Nanobody substitutions on the surface of YjcQ

The surface this nanobody covers on YjcQ, a protein from Cytobacillus oceanisediminis, centres on a strand bearing two adjacent tyrosines, with a polar loop and short helix to one side. No binder described here has been made or assayed, so all structures and binding effects are predictions.

Target: MKNTTGKLKRETRRIANLTRVKKFLGEGKMNRKKLLYSILKEIEQGNEPKQSDYELDDEQWGELAELIRSEGFARNIMIQYADDTVYYVGYHSAKITMSGLEFLEENNAFTKTYKGIKEVRDWLKL

Starting nanobody: EVQLVESGGGLVQAGGSLRLSCVASGIIVSEVNFAWYRQPPGNERDWVATIGPRGTIYADSVKGRFTVSRDNAKNTLYLQMNSLEPEDTATYYCWDNYDSIWGQGTLVTVSS

In silico complex, binder last:
């Protein structure tokens, strides 16, 4: 069951959840690897990962997109900036690269616990 | 959950104007980023404009002619299109960035 007490008042709870997810993202490399794995796995499967699946704020969502692009894991990521910070990210046209496929293979142990986008929030808390 | 419904498309002469609407439910339009995209016949979907809490950004091809706005009381986004050209002919889509939800689209046809 998701730890989602903030979802009862959808938009207000969404802001509270984003603050919680921001703290979670900053806790270690394993969380970052899980996020990358999930995003790339969904892109590989022809799905479109979305910000609300991960309950990330704009800053964290943007940092992941920049990392994926700078490492060359996927192409055709829509990234737009306001000043020097990421303002807007979309994966609707994204395509995985050979480097992204290599990342998935190097981290294929996650296949044993990753059950897809509907369970990703619970999976990230493991 | 989140639903977006576009309206306002139609046939218009070159040089004319149309205003498109995107009514949102399940999300508050003032809190997240939204975008307008368009898909010309036989072509890929092109980004038109983005509106979010930090302001509005336009594609170069529509700058000065198109304006995005929102009415928070009606939870509705607008795309005001002026000085329309035949190259603006497309199905126009509203897109919720946070949830990655698309509306059904509304067709705009600009005739010479």
């Amino acid at each position: 069951m998701k730890n989602t007490t903030g979802k009862l008042k959808r938009e207000t709870r969404r802001i509270a959840n984003l603050t919680r997810v921001k703290k979670f993202l900053g806790e270690g490399k394993m969380n970052r690897k899980k996020l990358l794995y999930s995003i790339l796995k969904e892109i590989e499967q022809g799905n479109e990962p979305k910000q609300s699946d991960y309950e990330l704020d704009d800053e964290q969502w943007g940092e992941l997109a920049e990392l994926i692009r700078s490492e060359g894991f996927a192409r055709n990521i829509m990234i737009q900036y306001a000043d020097d910070t990421v303002y807007y990210v979309g994966y609707h046209s994204a395509k995985i690269t050979m480097s992204g496929l290599e990342f998935l293979e190097e981290n294929n142990a996650f296949t044993k616990t990753y059950k897809g986008i509907k369970e990703v929030r619970d999976w990230l808390k493991l | 959950e989140v639903q977006l419904v576009e309206s306002g498309g139609g046939l218009v002469q070159a040089g004319g104007s149309l205003r498109l609407s995107c009514v949102a439910s399940g999300i508050i339009v003032s809190e997240v980023n939204f975008a307008w995209y368009r898909q010309p016949p036989g072509n890929e979907r092109d980004w038109v404009a983005t509106i979010g809490p930090r302001g509005t950004i336009y594609a170069d091809s529509v700058k000065g002619r198109f304006t995005v706005s929102r009415d928070n009381a009606k939870n509705t986004l607008y795309l005001q299109m002026n000085s329309l050209e035949p190259e603006d002919t497309a199905t126009y889509y509203c897109w919720d960035n946070y949830d990655s939800i698309w509306g059904q689209g509304t067709l705009v046809t600009v005739s010479s």

Numbering runs sequentially along each chain, with no antibody scheme. Initially, the binder's CDR1 and CDR2 loops meet target Y87 and Y88, while CDR3 spans Y88 and the stretch from E48 to S52. Binder framework residues cover target M78, Q80 and H92. Each step makes substitutions in the working design, the best binder so far.

1. What does D99H do in CDR3? Predicted binding is essentially unchanged. The aspartate hydrogen-bonds to target S52, whereas histidine only grazes K50 and S52, so that bond seems dispensable. The starting sequence remains the working design.

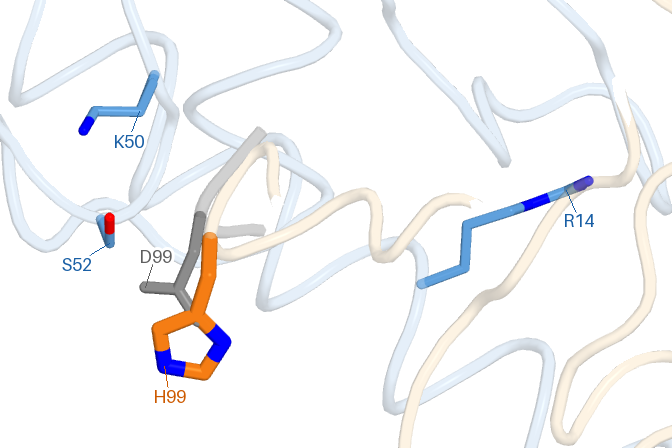
D99H is shown near target K50 and S52, with the old side chain gray, the new one orange and target residues blue. In every panel, a dashed line is a polar contact in that particular model; a bond that most other predictions lack is treated as absent in the text.

2. How does P53K+I57Y+D99H fare? Predicted binding is improved, and all three are carried forward. In CDR2, K53 forms a salt bridge with target D58, where proline only brushed Y87, and Y57 extends isoleucine's contact with target Y87 to A82. H99 rests against target S52. Since D99H alone is neutral, the CDR2 pair probably supplies the gain, although binder R54 loses a hydrogen bond to the target's V86 backbone.

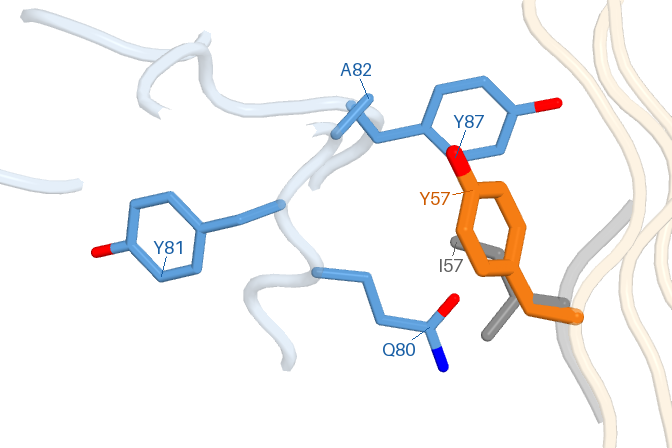
I57Y is shown with target Q80, Y81, A82 and Y87.

3. What follows from N33D in CDR1? Predicted binding is sharply reduced, and the working design stays. Asparagine lies against target Y87 and hydrogen-bonds to its backbone, but the variant cannot be placed reliably. Aspartate lacks the amide's hydrogen-bond donor and brings negative charge near target D58, either of which could be responsible.

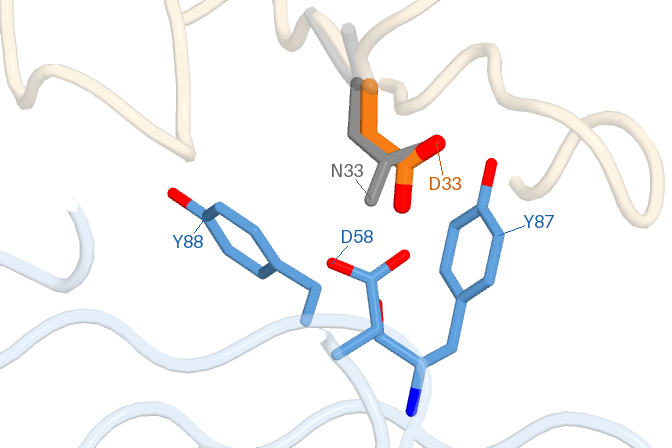
N33D is shown with target D58, Y87 and Y88.

4. What comes of F34L+G52A+R54G? Predicted binding is reduced, so the set is dropped. CDR1 position 34 has no lasting target contact either way. In CDR2, position 52 loses its backbone hydrogen bond to target Y87, and position 54 stops touching T85 and Y87. Binder K53's salt bridge also goes. A loosened CDR2 is plausible, though no substitution is isolated.

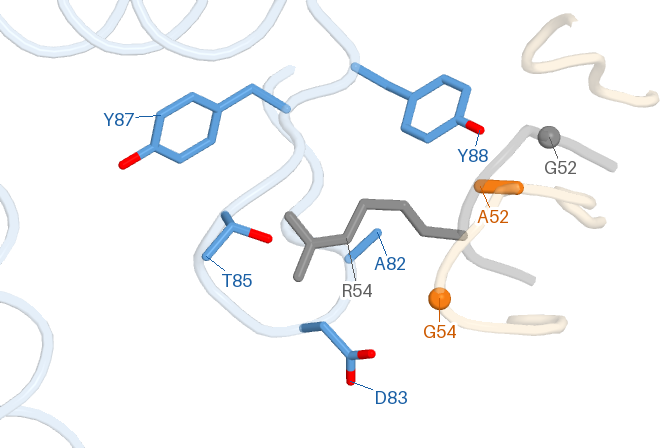
R54G and G52A are shown with target A82, T85, Y87 and Y88.

5. How about T50S+Y98E+S100R? There is a large reduction in predicted binding, and none is kept. Beforehand, binder T50 hydrogen-bonds to target Q80, Y98 lies against target Q51 and S52, and S100 hydrogen-bonds to target E48. Afterwards, no dependable binding position emerges. Losing the aromatic ring or placing arginine beside target K50 might hurt, but the effects cannot be separated.

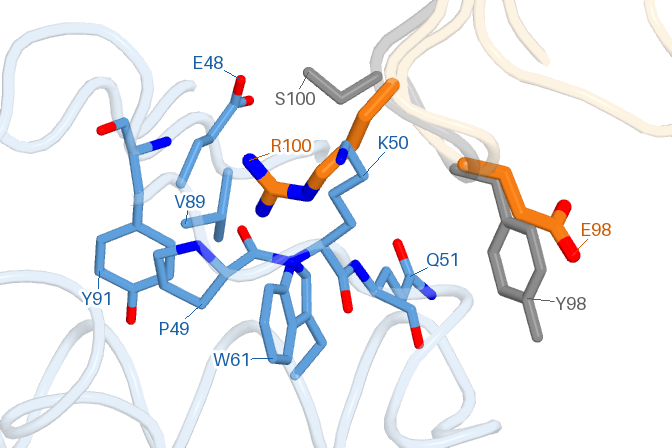
Y98E and S100R are shown near target E48, K50 and Q51, with the variant overlaid on the earlier design's pose.

6. What happens in CDR2 with T50N+I51D+G55P? Predicted binding is about the same, and the working design stands. N50 trades threonine's contacts with target Q80 and Y87 for packing on Y88. D51, replacing an isoleucine that barely reaches the target, bonds to Y88 through its backbone. Binder positions 52 and 55 lose their backbone bonds to Y87. Gains at one tyrosine may offset losses at the other.

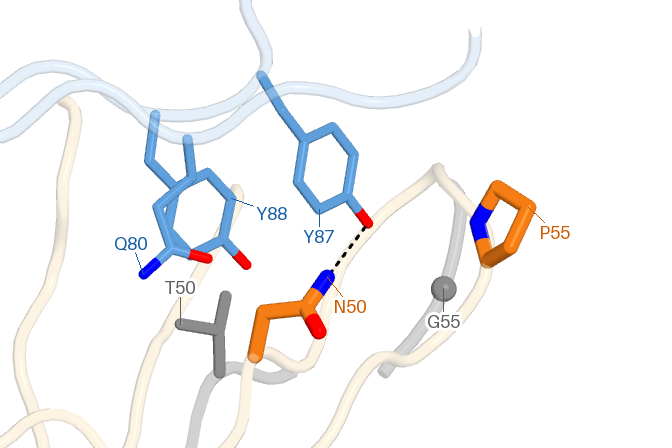
T50N and G55P are shown with target Q80, Y87 and Y88.

7. Where does R54G+Y57I+Y98H lead? Predicted binding is greatly reduced, and the set is discarded. The substitutions remove or shrink three side chains, which cover target T85 and Y87, A82 and Y87, and Q51 and S52, respectively. Their combined packing may be too much to lose, but the modelled complex is too uncertain to show which matters.

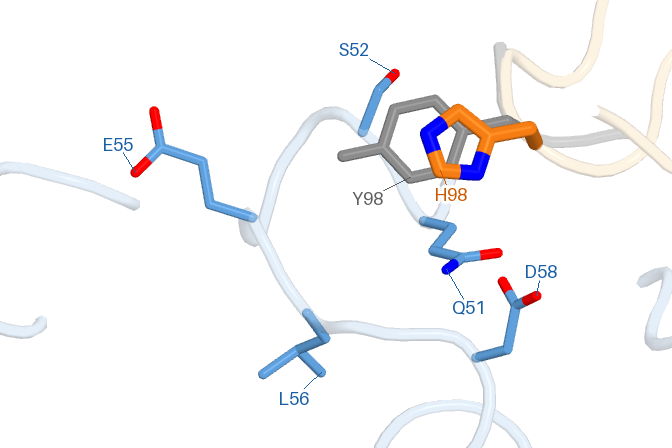
Y98H is shown with target Q51, S52, E55 and L56.

8. What is the effect of N97Q in CDR3? Predicted binding is greatly improved, and Q97 joins the working design. Asparagine already touches target Y88 and hydrogen-bonds to the V89 backbone. Glutamine keeps both contacts, packs against V89 and adds a hydrogen bond to target Q51. Its extra methylene apparently lets the amide bridge the strand and the helix.

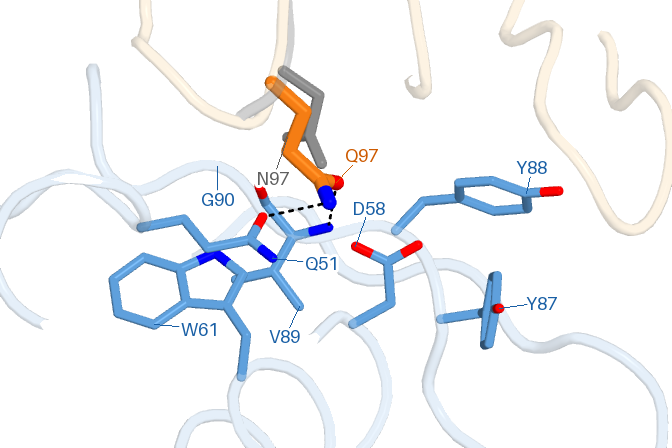
N97Q is shown with target Q51, Y88 and V89.

9. What does F34L do by itself? It improves predicted binding and is retained. Neither side chain steadily touches the target, and several interactions disappear, including those of binder N33 and K53 with target D58. The contacts do not explain the gain. The result does suggest that the CDR2 substitutions caused the decline in step 4.

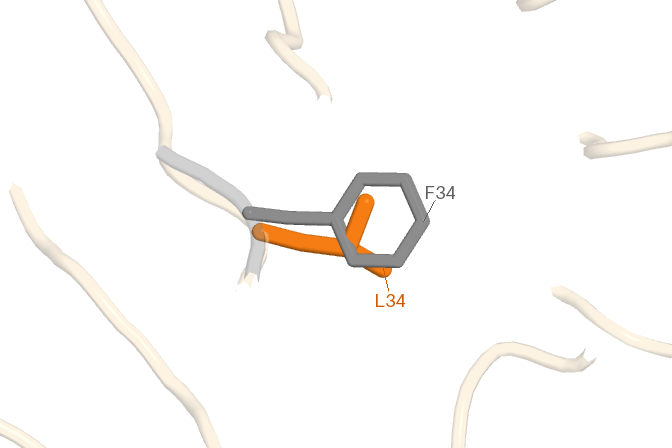
F34L is shown, with no target residue close enough to draw.

10. How does V32Y+T50A+Y57V compare? Predicted binding is improved, and the trio enters the working design. CDR1 position 32 stays clear of the target. The smaller A50 and V57 still meet target Y88, although position 57 gives up Y81 and A82. Binder N33 gains a hydrogen bond to the Y87 backbone, while W47 and W95 gain target M78 and H92, respectively. Smaller side chains may let the binder settle better, but credit belongs to the set.

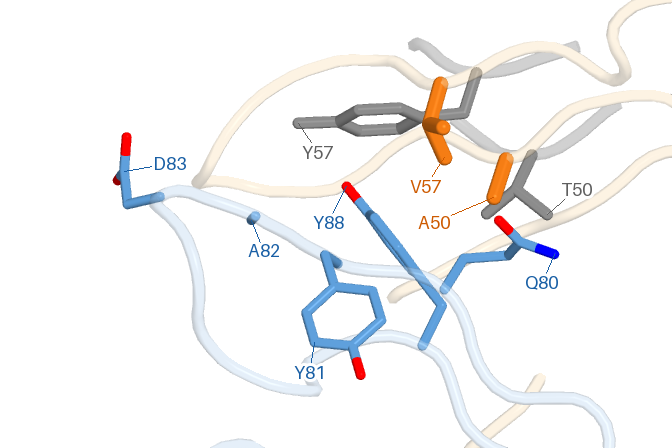
Y57V and T50A are shown with target Y81, A82 and Y88.

11. What results from A50T+R54S+Y98W? Predicted binding is reduced by a wide margin, and the variant is set aside. Binder T50 and W98 keep their predecessors' contacts. R54, however, now forms salt bridges with target E59 and D83 and hydrogen bonds with T85 and the A82 backbone, whereas serine merely skims A82 and Y87. Losing that long, positive side chain is the likeliest cause.

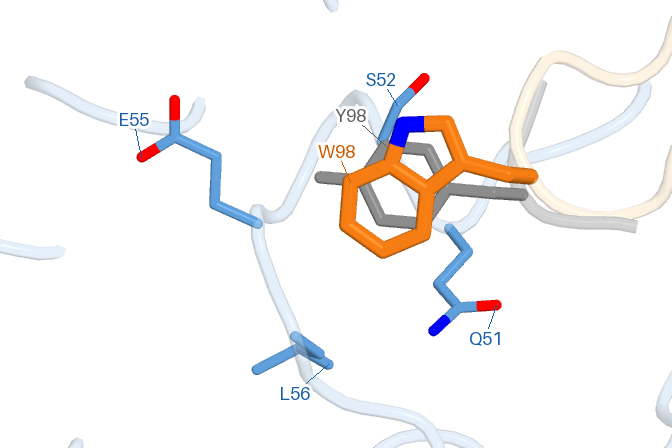
Y98W is shown with target Q51, S52, E55 and L56.

12. What about T56G in CDR2? Predicted binding is strongly reduced, so threonine stays. It only brushes target Y88, and glycine makes no steady contact. Yet binder G52 and G55 both lose their backbone bonds to Y88, and G52 bonds to Y87 instead. Threonine may help hold the loop in a shape that flexible glycine does not maintain.

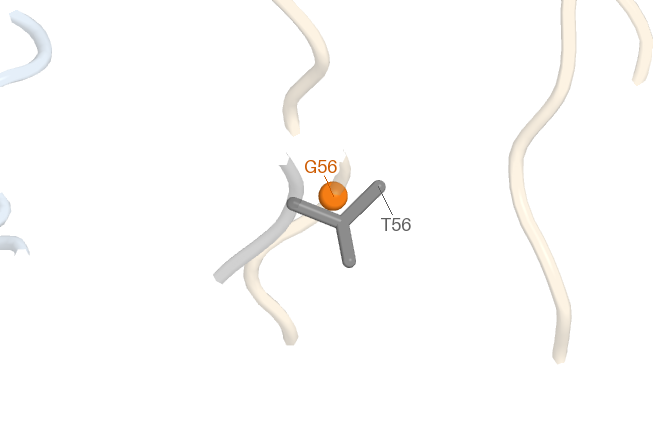
T56G is shown, with no target residue within drawing range.

13. How does G52S+R54W+Y98W turn out? A steep reduction in predicted binding rules it out. The binder shifts, and its position 52 loses the bond to target Y88. W54 touches target Y87 but replaces none of arginine's salt bridges or hydrogen bonds, while W98 retains most of tyrosine's contacts. Bulk seems a poor replacement for charge at 54, though all three could contribute.

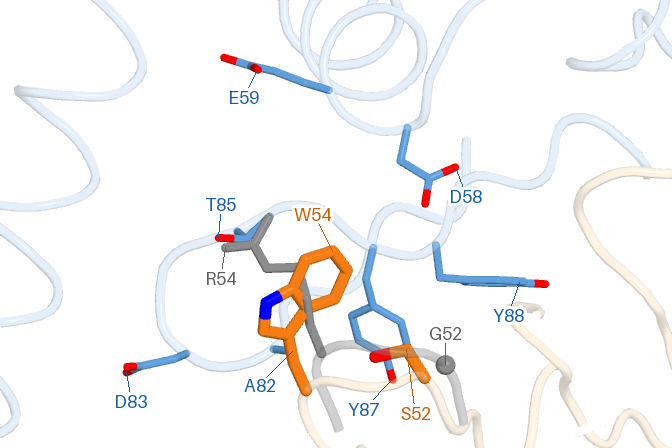
R54W and G52S are shown with target E59, D83, Y87 and Y88.

14. What follows N33T+A50T+Q97N? Predicted binding is heavily reduced, with no trustworthy placement, and the working design holds. The set removes binder N33's amide from the target's Y87 backbone, enlarges position 50 beside Y88 and shortens the side chain that reaches target Q51. Given step 8, Q97N probably accounts for part of the loss.

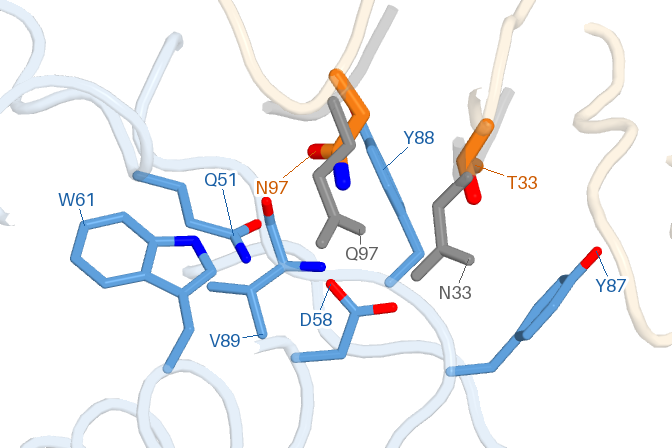
Q97N and N33T are shown with target Q51, Y87, Y88 and V89.

15. What does N33T+G52A+S100A bring? Predicted binding is much reduced, and nothing is adopted. T33 bonds to target D58 instead of the Y87 backbone, the backbone bond at binder position 52 moves from Y88 to Y87, and A100 has no hydroxyl for target E48. Binder A35 and Y37 gain contact with Y88 as G55 and V57 lose it, suggesting a less favorable fit around that ring.

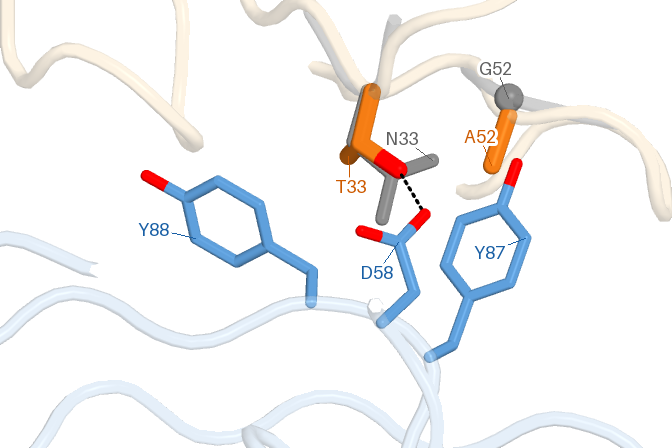
N33T and G52A are shown with target D58, Y87 and Y88.

16. What does G52N do alone? Predicted binding is reduced, and glycine remains. Asparagine touches and hydrogen-bonds to target Y88, replacing glycine's backbone bond, but binder N33 loses packing on Y87 and W95 loses H92. A side chain here may hinder close approach, consistent with the alanine and serine variants.

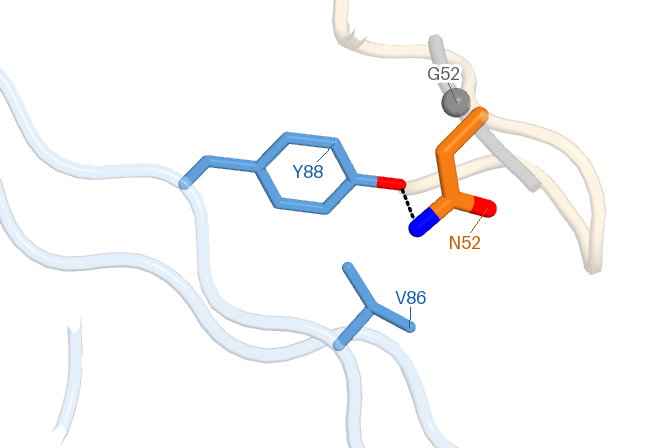
G52N is shown with target V86 and Y88.

The best design comes from step 10 and carries V32Y+F34L+T50A+P53K+I57V+N97Q+D99H. Its predicted binding is greatly improved over the start, and its interface is modelled with confidence.

Final nanobody: EVQLVESGGGLVQAGGSLRLSCVASGIIVSEYNLAWYRQPPGNERDWVAAIGKRGTVYADSVKGRFTVSRDNAKNTLYLQMNSLEPEDTATYYCWDQYHSIWGQGTLVTVSS

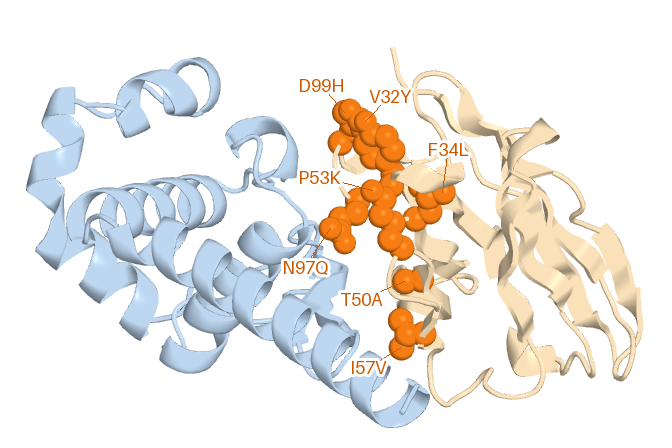
The final complex is shown with the target pale blue, the binder pale orange and side chains that differ from the start as orange spheres.

The predictions favor a close fit around target Y87 and Y88. On the binder, that means a neutral amide at 33, glycine at 52 and threonine at 56, with small residues such as A50 and V57 suiting the Y88 ring. Glutamine at 97 has the reach to link target V89 and Q51, and leucine at 34 helps without direct contact.

Around this core, the models favor binder R54 against acidic target E59 and D83, Y98 against Q51 and S52, and S100's hydroxyl toward E48, although these positions are only varied in combinations. Binder aromatics Y37, W47, W95 and W102, never varied, cover the patch around target M78 and H92. The predictions argue against negative charge at binder position 33, a side chain at 52, glycine at 56, a shorter amide at 97 and, less certainly, losing the arginine at 54.